Scientist: The target is a bacterial DUF433 domain-containing protein: MKYVHPRYPRITIDPDVCTGKPCIRGIRFPVTSLLAYLSSGMTYEALLTEFPFLEREDILEALSFSSEMLHENFFRFKKQLNNEVFA

The starting antibody Fv, with its heavy chain (HC) and light chain (LC) each numbered sequentially, is: VH: QVQLVQSGAEVKKPGSSVKVSCKASGGNFRLSAISWVRQAPGQGLEWMGGIEPILLDPNYAQKFQGRVTITADESTSTAYMELSSLRSEDTAVYYCARLQFSLVPGPRRVIWGQGTMVTVSS VL: DIQMTQSPSTLSASVGDRVTITCRASQSVYSSLAWYQQKPGKAPKLLIYKASSLQSGVPSRFSGSGSGTEFTLTISSLQPDDFATYYCQQDLFLPSTFGGGTKVEIK

The two are predicted to dock like this:
Amino acid sequence: MKYVHPRYPRITIDPDVCTGKPCIRGIRFPVTSLLAYLSSGMTYEALLTEFPFLEREDILEALSFSSEMLHENFFRFKKQLNNEVFA
Amino acid sequence: QVQLVQSGAEVKKPGSSVKVSCKASGGNFRLSAISWVRQAPGQGLEWMGGIEPILLDPNYAQKFQGRVTITADESTSTAYMELSSLRSEDTAVYYCARLQFSLVPGPRRVIWGQGTMVTVSS
Amino acid sequence: DIQMTQSPSTLSASVGDRVTITCRASQSVYSSLAWYQQKPGKAPKLLIYKASSLQSGVPSRFSGSGSGTEFTLTISSLQPDDFATYYCQQDLFLPSTFGGGTKVEIK
């Protein structure tokens, strides 16, 4: 089952693509790979040249998506308290 | 200067496993992709899988899924490919190849190991 | 998976001949196509990357062209050192795939 977050239409999660990792527009190119290349110092220009299917907007949206996911995971224990009250 | 040196030739029995090493020297090991490619006698090149050392999350060709394990050790700049449940059809030369990514746009830098002959016979 | 169809599978030619080898991808690989030369007992040697860029140290008689799904490797005047097997490869999309190879033989 394919999932696309409403705020991040360029980010797809499909169990048949990279074992369900978040990927760029259904392509076998995980957001984590994009982040790893950037963290190693690759410029946007180098990324777009090496991966011609990428668009600059993909990079920006992947960064926004990653920021939100990190925020959500950091505060997960607060959601645990809410879930235990309603279980 | 930049080299990939593979472990030596192996002779294996059917049903056993083989693990081939590929030691990289020079360059930025983390900013690379290591691929494993095999070639049976008289046959073409066949991509088996690869790994990006920065992620340590391998990808495999469907044909080898479940039998191949690819790993990397950044501290020794070495990649490994292990193929299990060996059959005579697995007799081949196994190559590692390294694609070195550049921080800025530039020439493609690909280095191949010397190859490792693996013979599977009863 | 992207299938890479390479033709011809075998080619007989004489020194001095112009040789053309073709490679077709089952879907667009943009210009992300490499050409390799391989001699018996040796690892493949990169000749052309990104469809048309000549690798350092490769003689200028080798050239590549094409984009999308159709690509060619040309040897303008075949030399004795050029009798080998040639492979195309796309390494943009996983799994990476090679063409079936073209063996260039002396006539």
């Amino acid at each position: 089952m394919k999932y696309v977050h409403p705020r991040y239409p360029r980010i797809t999660i499909d169990p048949d693509v990279c074992t369900g990792k978040p990927c760029i527009r259904g392509i076998r190119f995980p957001v984590t790979s994009l982040l790893a290349y950037l963290s190693s110092g690759m410029t946007y220009e180098a990324l777009l040249t090496e991966f011609p299917f990428l668009e600059r907007e993909d990079i920006l949206e992947a960064l926004s998506f990653s920021s939100e996911m990190l925020h959500e995971n950091f505060f997960r224990f607060k959601k645990q308290l809410n879930n235990e009250v309603f279980a | 200067q930049v080299q990939l040196v593979q472990s030596g030739a192996e002779v294996k029995k059917p049903g056993s496993s083989v693990k081939v090493s590929c030691k990289a020297s020079g360059g930025n090991f983390r900013l690379s992709a290591i691929s494993w490619v095999r070639q049976a006698p008289g046959q073409g090149l066949e991509w088996m899988g690869g790994i990006e050392p920065i992620l340590l999350d391998p990808n495999y060709a469907q044909k080898f899924q479940g039998r191949v394990t690819i790993t990397a050790d950044e501290s020794t700049s070495t990649a490994y490919m292990e193929l299990s449940s060996l059959r005579s059809e697995d007799t081949a030369v196994y190559y590692c190849a390294r694609l070195q990514f550049s921080l800025v746009p530039g020439p493609r830098r690909v280095i191949w190991g010397q190859g490792t002959m693996v013979t599977v016979s009863s | 998976d992207i299938q890479m169809t390479q033709s011809p599978s075998t080619l007989s030619a004489s020194v001095g001949d112009r040789v053309t080898i073709t490679c077709r991808a089952s879907q667009s690989v943009y210009s992300s196509l490499a050409w390799y030369q391989q001699k018996p007992g040796k690892a493949p040697k990169l000749l052309i990357y990104k469809a048309s860029s000549l690798q350092s140290g490769v003689p200028s008689r080798f050239s590549g062209s094409g984009s999308g799904t159709e690509f060619t490797l040309t040897i303008s005047s075949l030399q004795p050192d050029d009798f080998a097997t040639y492979y195309c490869q796309q390494d943009l999309f996983l799994p990476s795939t090679f063409g079936g190879g073209t063996k260039v033989e002396i006539k």

Colleague: Every structure and every effect on binding here is a computer prediction, and none has been measured.

Scientist: Does the mutant with HC I54F and HC F101V hold on to the target more tightly?

Colleague: Seemingly not; its predicted grip loosens drastically. In the starting design, HC I54 in CDR-H2 rests against target A36, and HC F101 in CDR-H3 lies against target Y37, E50 and F51. The mutant cannot be placed reliably, so crowding at 54 and a cavity at 101 are only guesses. The starting design remains the parent, the best so far, on which the next changes are made.

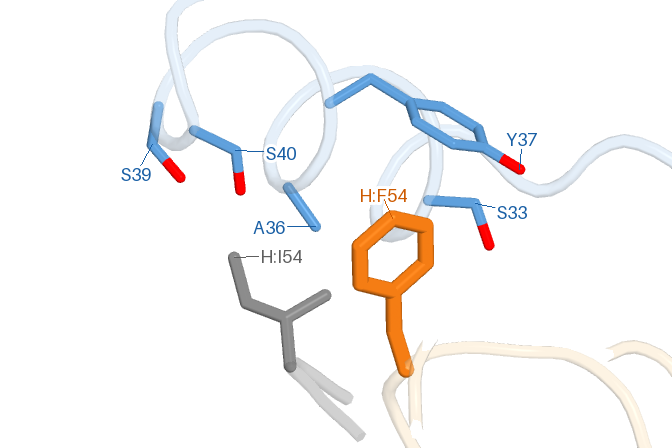
HC I54F, with the old side chain in gray, the new one in orange, and target S33, A36, Y37, S39 and S40 in blue. The close-ups each come from a single predicted structure, whose polar contacts are dashed; the text counts only contacts that most of the models share.

Scientist: Up, down, or flat: binding after HC L99R and LC P95T?

Colleague: Far up, by the prediction. Neither original residue had a steady hold on the target. Now HC R99 in CDR-H3 forms a salt bridge with target E50 and a hydrogen bond to its backbone, while LC T95 in CDR-L3 meets target R28. Other contacts shift too, with HC E52 gaining a hydrogen bond to target S33. Arginine's reach and positive charge suit a glutamate, but neither change can take the credit alone. Both enter the parent.

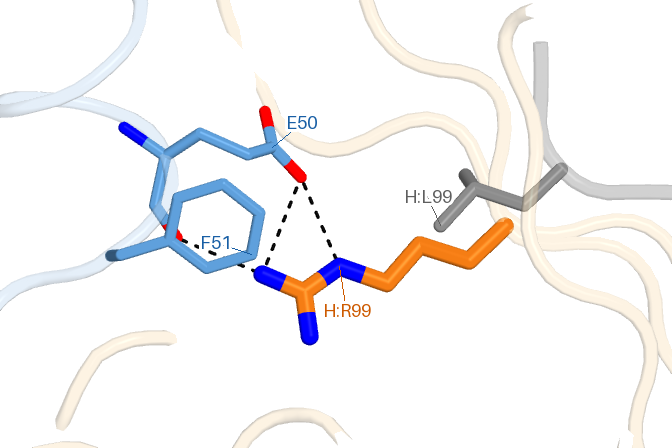
HC L99R with target E50 and F51.

Scientist: If LC Q55A were made, would binding suffer?

Colleague: Yes, it is expected to suffer. Neither side chain at this CDR-L2 position engages the target steadily, yet HC R108 loses its salt bridge to target E50, and LC K50 its hydrogen bond to the backbone of target T49. The glutamine may help position those residues, and it stays.

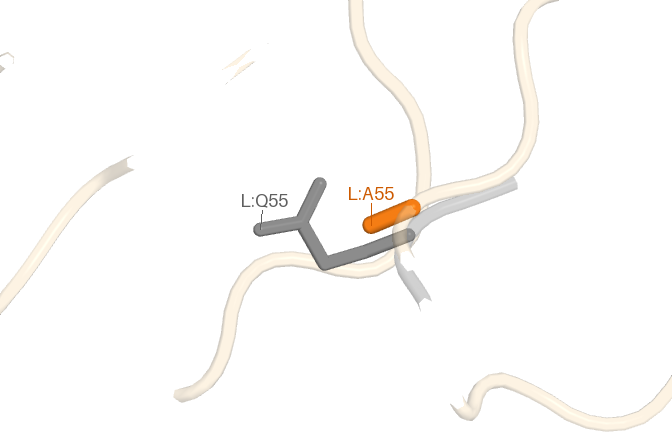
LC Q55A, with no target residue close enough to show.

Scientist: Does LC L92H cost us anything in binding?

Colleague: Yes, predicted binding falls. Both residues at this CDR-L3 position lean on target F53, but the more polar histidine may be a poorer partner for that ring. The salt bridge from HC R108 to target E50 also disappears. The parent keeps leucine.

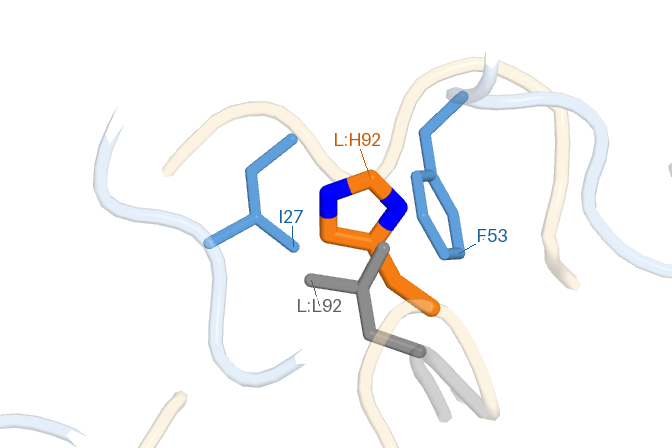
LC L92H with target I27 and F53.

Scientist: Does the HC A33I mutant hold on more tightly?

Colleague: Seemingly yes, in the model, and it becomes the parent. This CDR-H1 position has no lasting target contact before or after. Elsewhere, LC S31 picks up target P52, while LC L94 lets go of target R28 and P30. The larger side chain might brace the binder's loops, but the contacts don't clearly explain the gain.

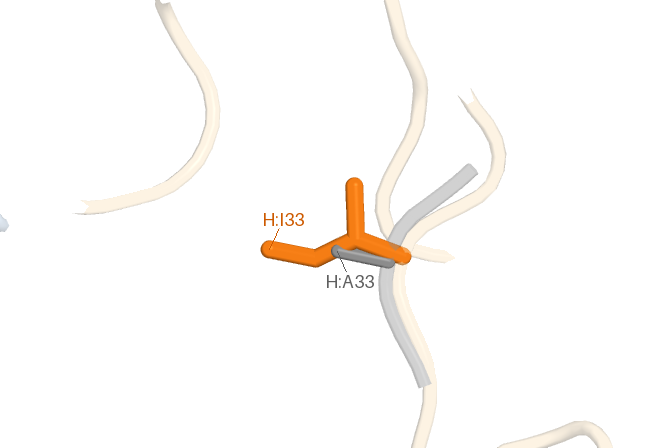
HC A33I, with no target residue near enough to draw.

Scientist: Is binding up, down, or flat after HC S102D?

Colleague: Flat, as computed. Serine and aspartate at this CDR-H3 position both only graze target M42 and A46, neither of which offers the new charge a partner. The parent is unchanged.

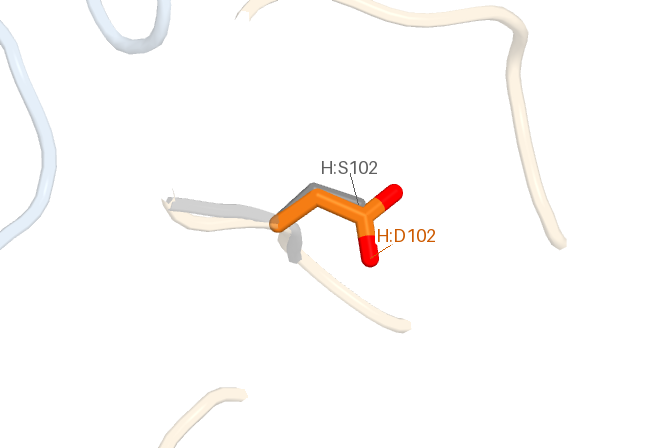
HC S102D, with no target residue close enough to appear.

Scientist: Would binding suffer with HC L103I?

Colleague: No, it is predicted to hold steady. Either residue in CDR-H3 covers target G41 and M42 and hydrogen-bonds through its backbone to target T43. Those bonds need no particular side chain, which may explain the tolerance. Leucine stays.

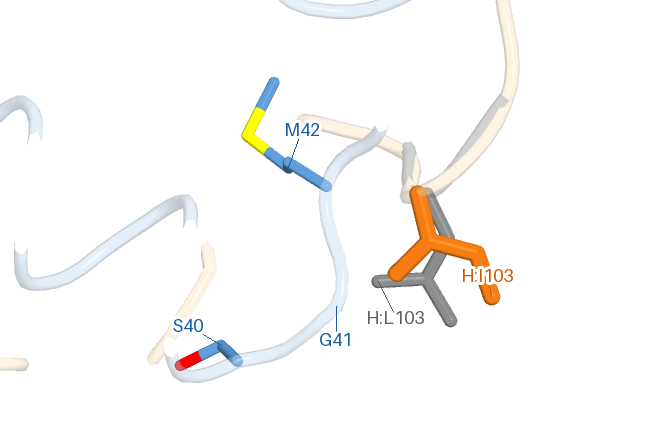
HC L103I with target S40, G41 and M42.

Scientist: Do HC F101Y and HC R108K together cost us anything?

Colleague: Yes, modelled binding weakens, so neither is kept. The tyrosine retains phenylalanine's contacts with target Y37, M42, E50 and F51, but the lysine, also in CDR-H3, fails to keep the salt bridge to target E50. Its shorter reach is a plausible cause, though tyrosine's added hydroxyl could also be unwelcome.

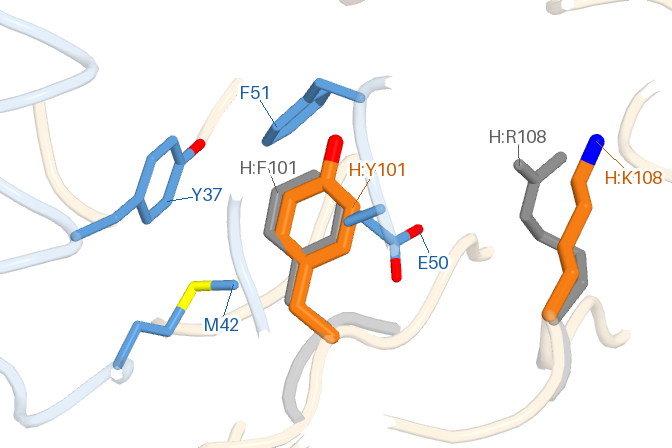
HC F101Y and HC R108K with target Y37, M42, E50 and F51.

Scientist: Does HC V104K tighten the hold?

Colleague: Seemingly not; the predicted grip stays similar. Both side chains merely brush target T43 and A46, so this CDR-H3 position probably has room for a long, charged residue. HC L31 slips off target Y37 without evident cost. The parent stands.

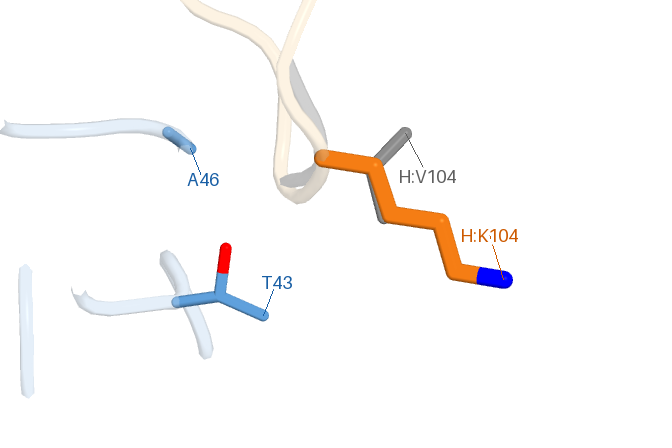
HC V104K with target T43 and A46.

Scientist: Up, down, or flat after HC L103V?

Colleague: Predicted binding is flat. The smaller valine still reaches target G41 and M42 and preserves the backbone bonds to target T43, although HC L55 loses touch with target S33. Like isoleucine, it seems adequate here, but it isn't adopted.

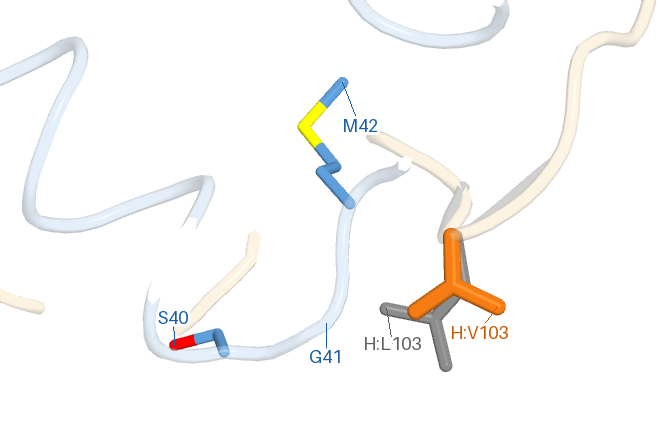
HC L103V with target S40, G41 and M42.

Scientist: If HC L31A and LC L92I were made, would binding suffer?

Colleague: Yes, the prediction says it would. HC L31 in CDR-H1 nestles against target Y37, S40 and M42, whereas alanine only skims S40. LC I92 maintains the contact with target F53. Lost hydrophobic contact at HC 31 looks the likelier cause, though this pair cannot prove it. Both changes are dropped.

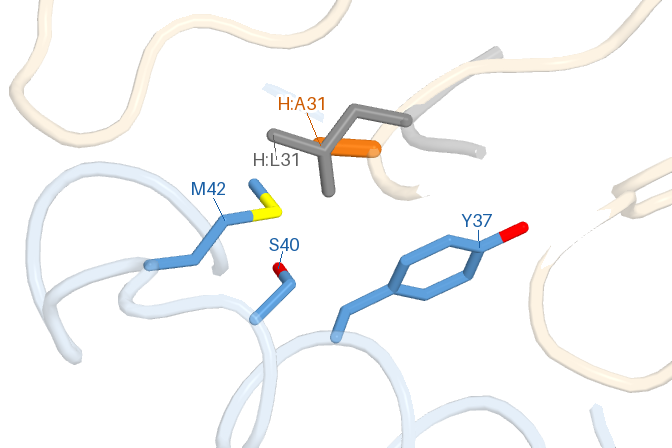
HC L31A with target Y37, S40 and M42.

Scientist: Is there any cost to HC P105Y with LC F93Q?

Colleague: Yes, a large loss of predicted binding. In CDR-H3, the tyrosine keeps proline's contacts with target E45 and T49 but loses A46. In CDR-L3, LC F93 sat among target F29, P30, S33, Y37 and F51, and glutamine leaves that pocket for target I27 and R28. New hydrogen bonds form elsewhere, but the bridge from HC R108 to target E50 breaks. Emptying an aromatic pocket is probably costly, as may be losing proline's rigidity. The parent stays as it was.

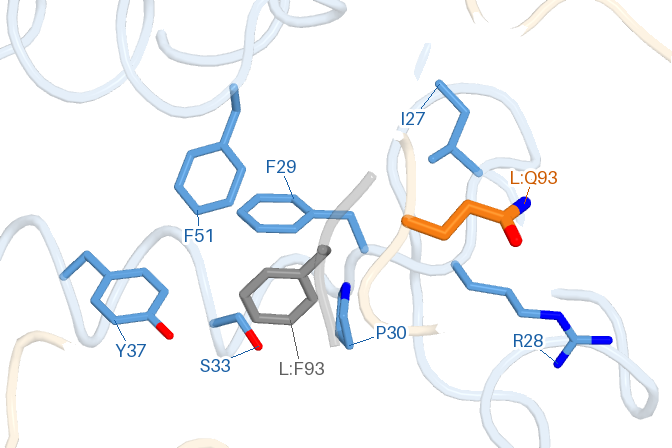
LC F93Q with target I27, R28, F29, P30, S33, Y37 and F51.

Scientist: Does the HC P58T mutant grip more tightly?

Colleague: Seemingly yes; computed binding improves, and the change joins the parent. Neither residue at this CDR-H2 position makes steady target contact, but neighbouring HC N59 now settles against target R28, while HC L31 releases target S40. Replacing proline may let the backbone adjust.

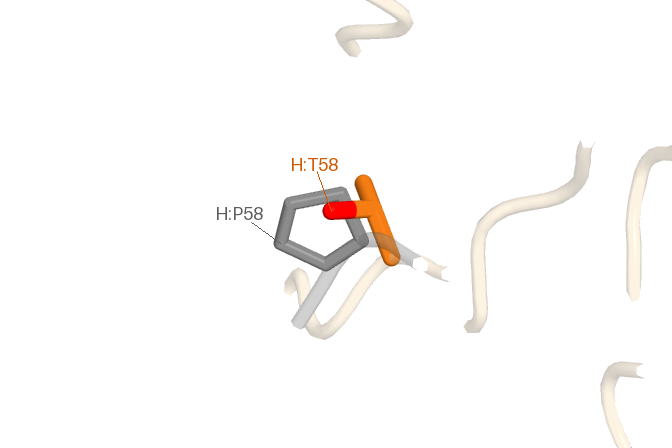
HC P58T, with no target residue within drawing range.

Scientist: Up, down, or flat: HC S102T plus LC L92I?

Colleague: Flat in the model, so neither is carried forward. Threonine, like serine, hardly meets target M42 and A46, and isoleucine still sits against target F53. This strengthens the suspicion that HC L31A caused the loss when it was paired with LC L92I.

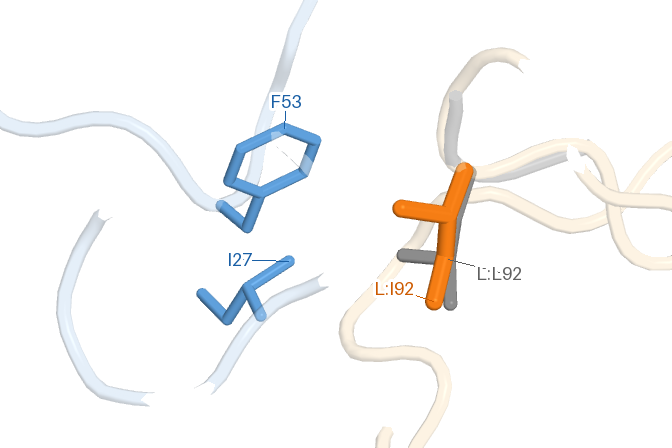
LC L92I with target I27 and F53.

Scientist: Would binding suffer with HC N59E and LC K50S?

Colleague: No, it is expected to hold steady. HC E59 in CDR-H2 turns the contact with target R28 into a salt bridge. In CDR-L2, however, the short serine gives up lysine's hydrogen bond to the backbone of target T49 and most of its contact with target P52. HC P105 loses target T49 too. A gain and a loss may cancel, or both may be small. The parent is retained.

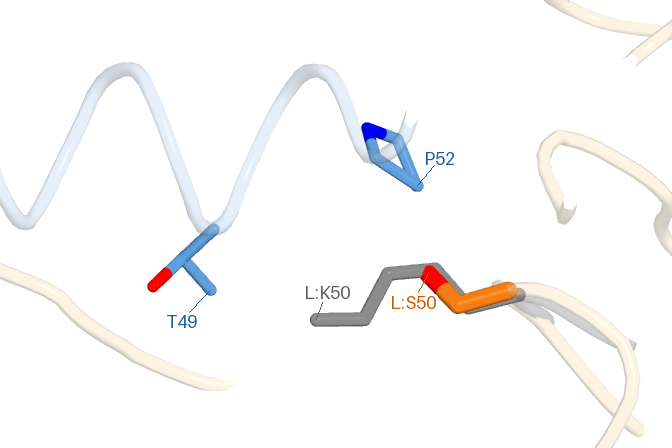
LC K50S with target T49 and P52.

Scientist: Does HC V104H cost us anything?

Colleague: No cost; predicted binding holds. Histidine has the same glancing contact with target T43 and A46 as valine and lysine, suggesting that this side chain matters little. Valine stays.

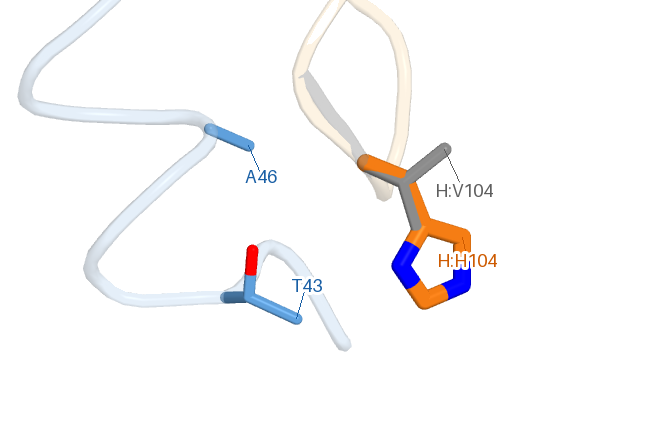
HC V104H with target T43 and A46.

Scientist: Does the LC S31T mutant hold on more tightly?

Colleague: Seemingly not; its modelled grip is similar. Serine in CDR-L1 lies against target P52, and threonine touches it only faintly despite its extra methyl group. That contact appears to be minor, and the parent keeps serine.

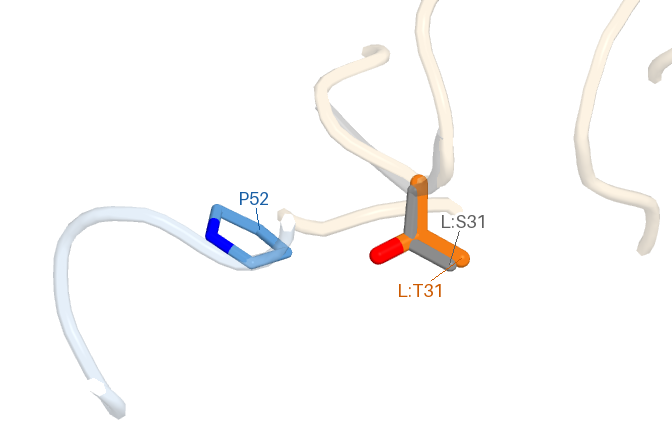
LC S31T with target P52.

Scientist: Up, down, or flat: binding after HC L103W and LC F93R?

Colleague: Far down, as predicted by the model. Tryptophan covers target G41, M42 and now A46, but the backbone bonds to target T43 vanish, perhaps because its bulk displaces the loop. Arginine hydrogen-bonds to target S33, Y37 and the backbone of R28, yet it puts a charge among target F29, F51 and F53, where shedding water is probably expensive. Either change or both could be responsible, and neither is kept.

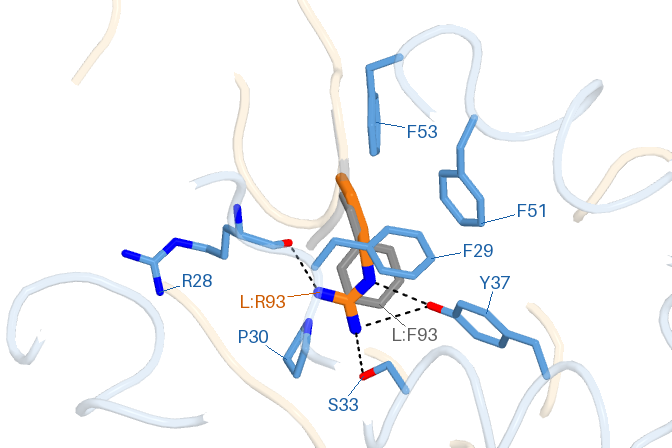
LC F93R with target R28, F29, P30, S33, Y37, F51 and F53.

Scientist: Which design comes out best overall?

Colleague: The parent carrying HC A33I, P58T and L99R with LC P95T, which is predicted to bind far better than the start, with a confidently modelled interface. Its sequence is: VH: QVQLVQSGAEVKKPGSSVKVSCKASGGNFRLSIISWVRQAPGQGLEWMGGIEPILLDTNYAQKFQGRVTITADESTSTAYMELSSLRSEDTAVYYCARRQFSLVPGPRRVIWGQGTMVTVSS VL: DIQMTQSPSTLSASVGDRVTITCRASQSVYSSLAWYQQKPGKAPKLLIYKASSLQSGVPSRFSGSGSGTEFTLTISSLQPDDFATYYCQQDLFLTSTFGGGTKVEIK

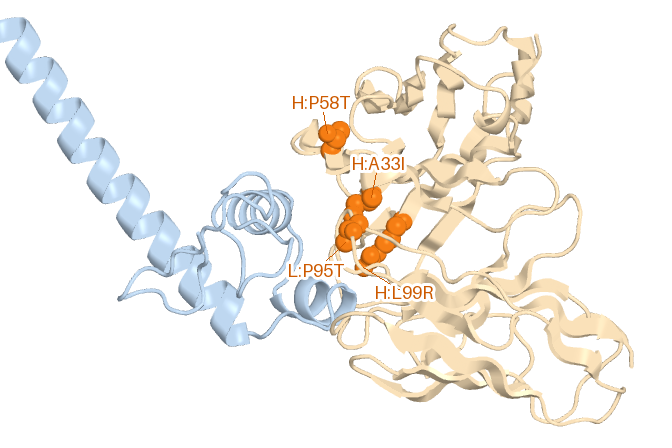
The final complex, with the target in pale blue, the binder in pale orange, and side chains that differ from the start as orange spheres.

Scientist: So what does this target want from a binder?

Colleague: The predictions favor phenylalanines at HC 101 and LC 93, both against target Y37 and F51. Around them they favor aliphatic side chains: HC L31 on target Y37 and M42, HC I54 and L55 around target A36, and LC L92 on target F53. HC 103 can be leucine, isoleucine or valine, with its backbone bonded to target T43.

For polar contacts, they favor arginines at HC 99 and 108 paired with target E50. The best design also has HC E52 hydrogen-bonded to target S33 and Y37, and HC D57 paired with target K21. Behind the interface, HC I33, HC T58 and LC Q55 seem to help indirectly, whereas the changes tried at HC 102, HC 104 and LC 31 make little difference.

The predictions argue against polar or charged replacements at LC 92 and 93, smaller residues at HC 31, 101 and 108, and bulky aromatics at HC 54, 103 and 105. Most of those warnings come from paired changes, so the blame on any one position remains an inference.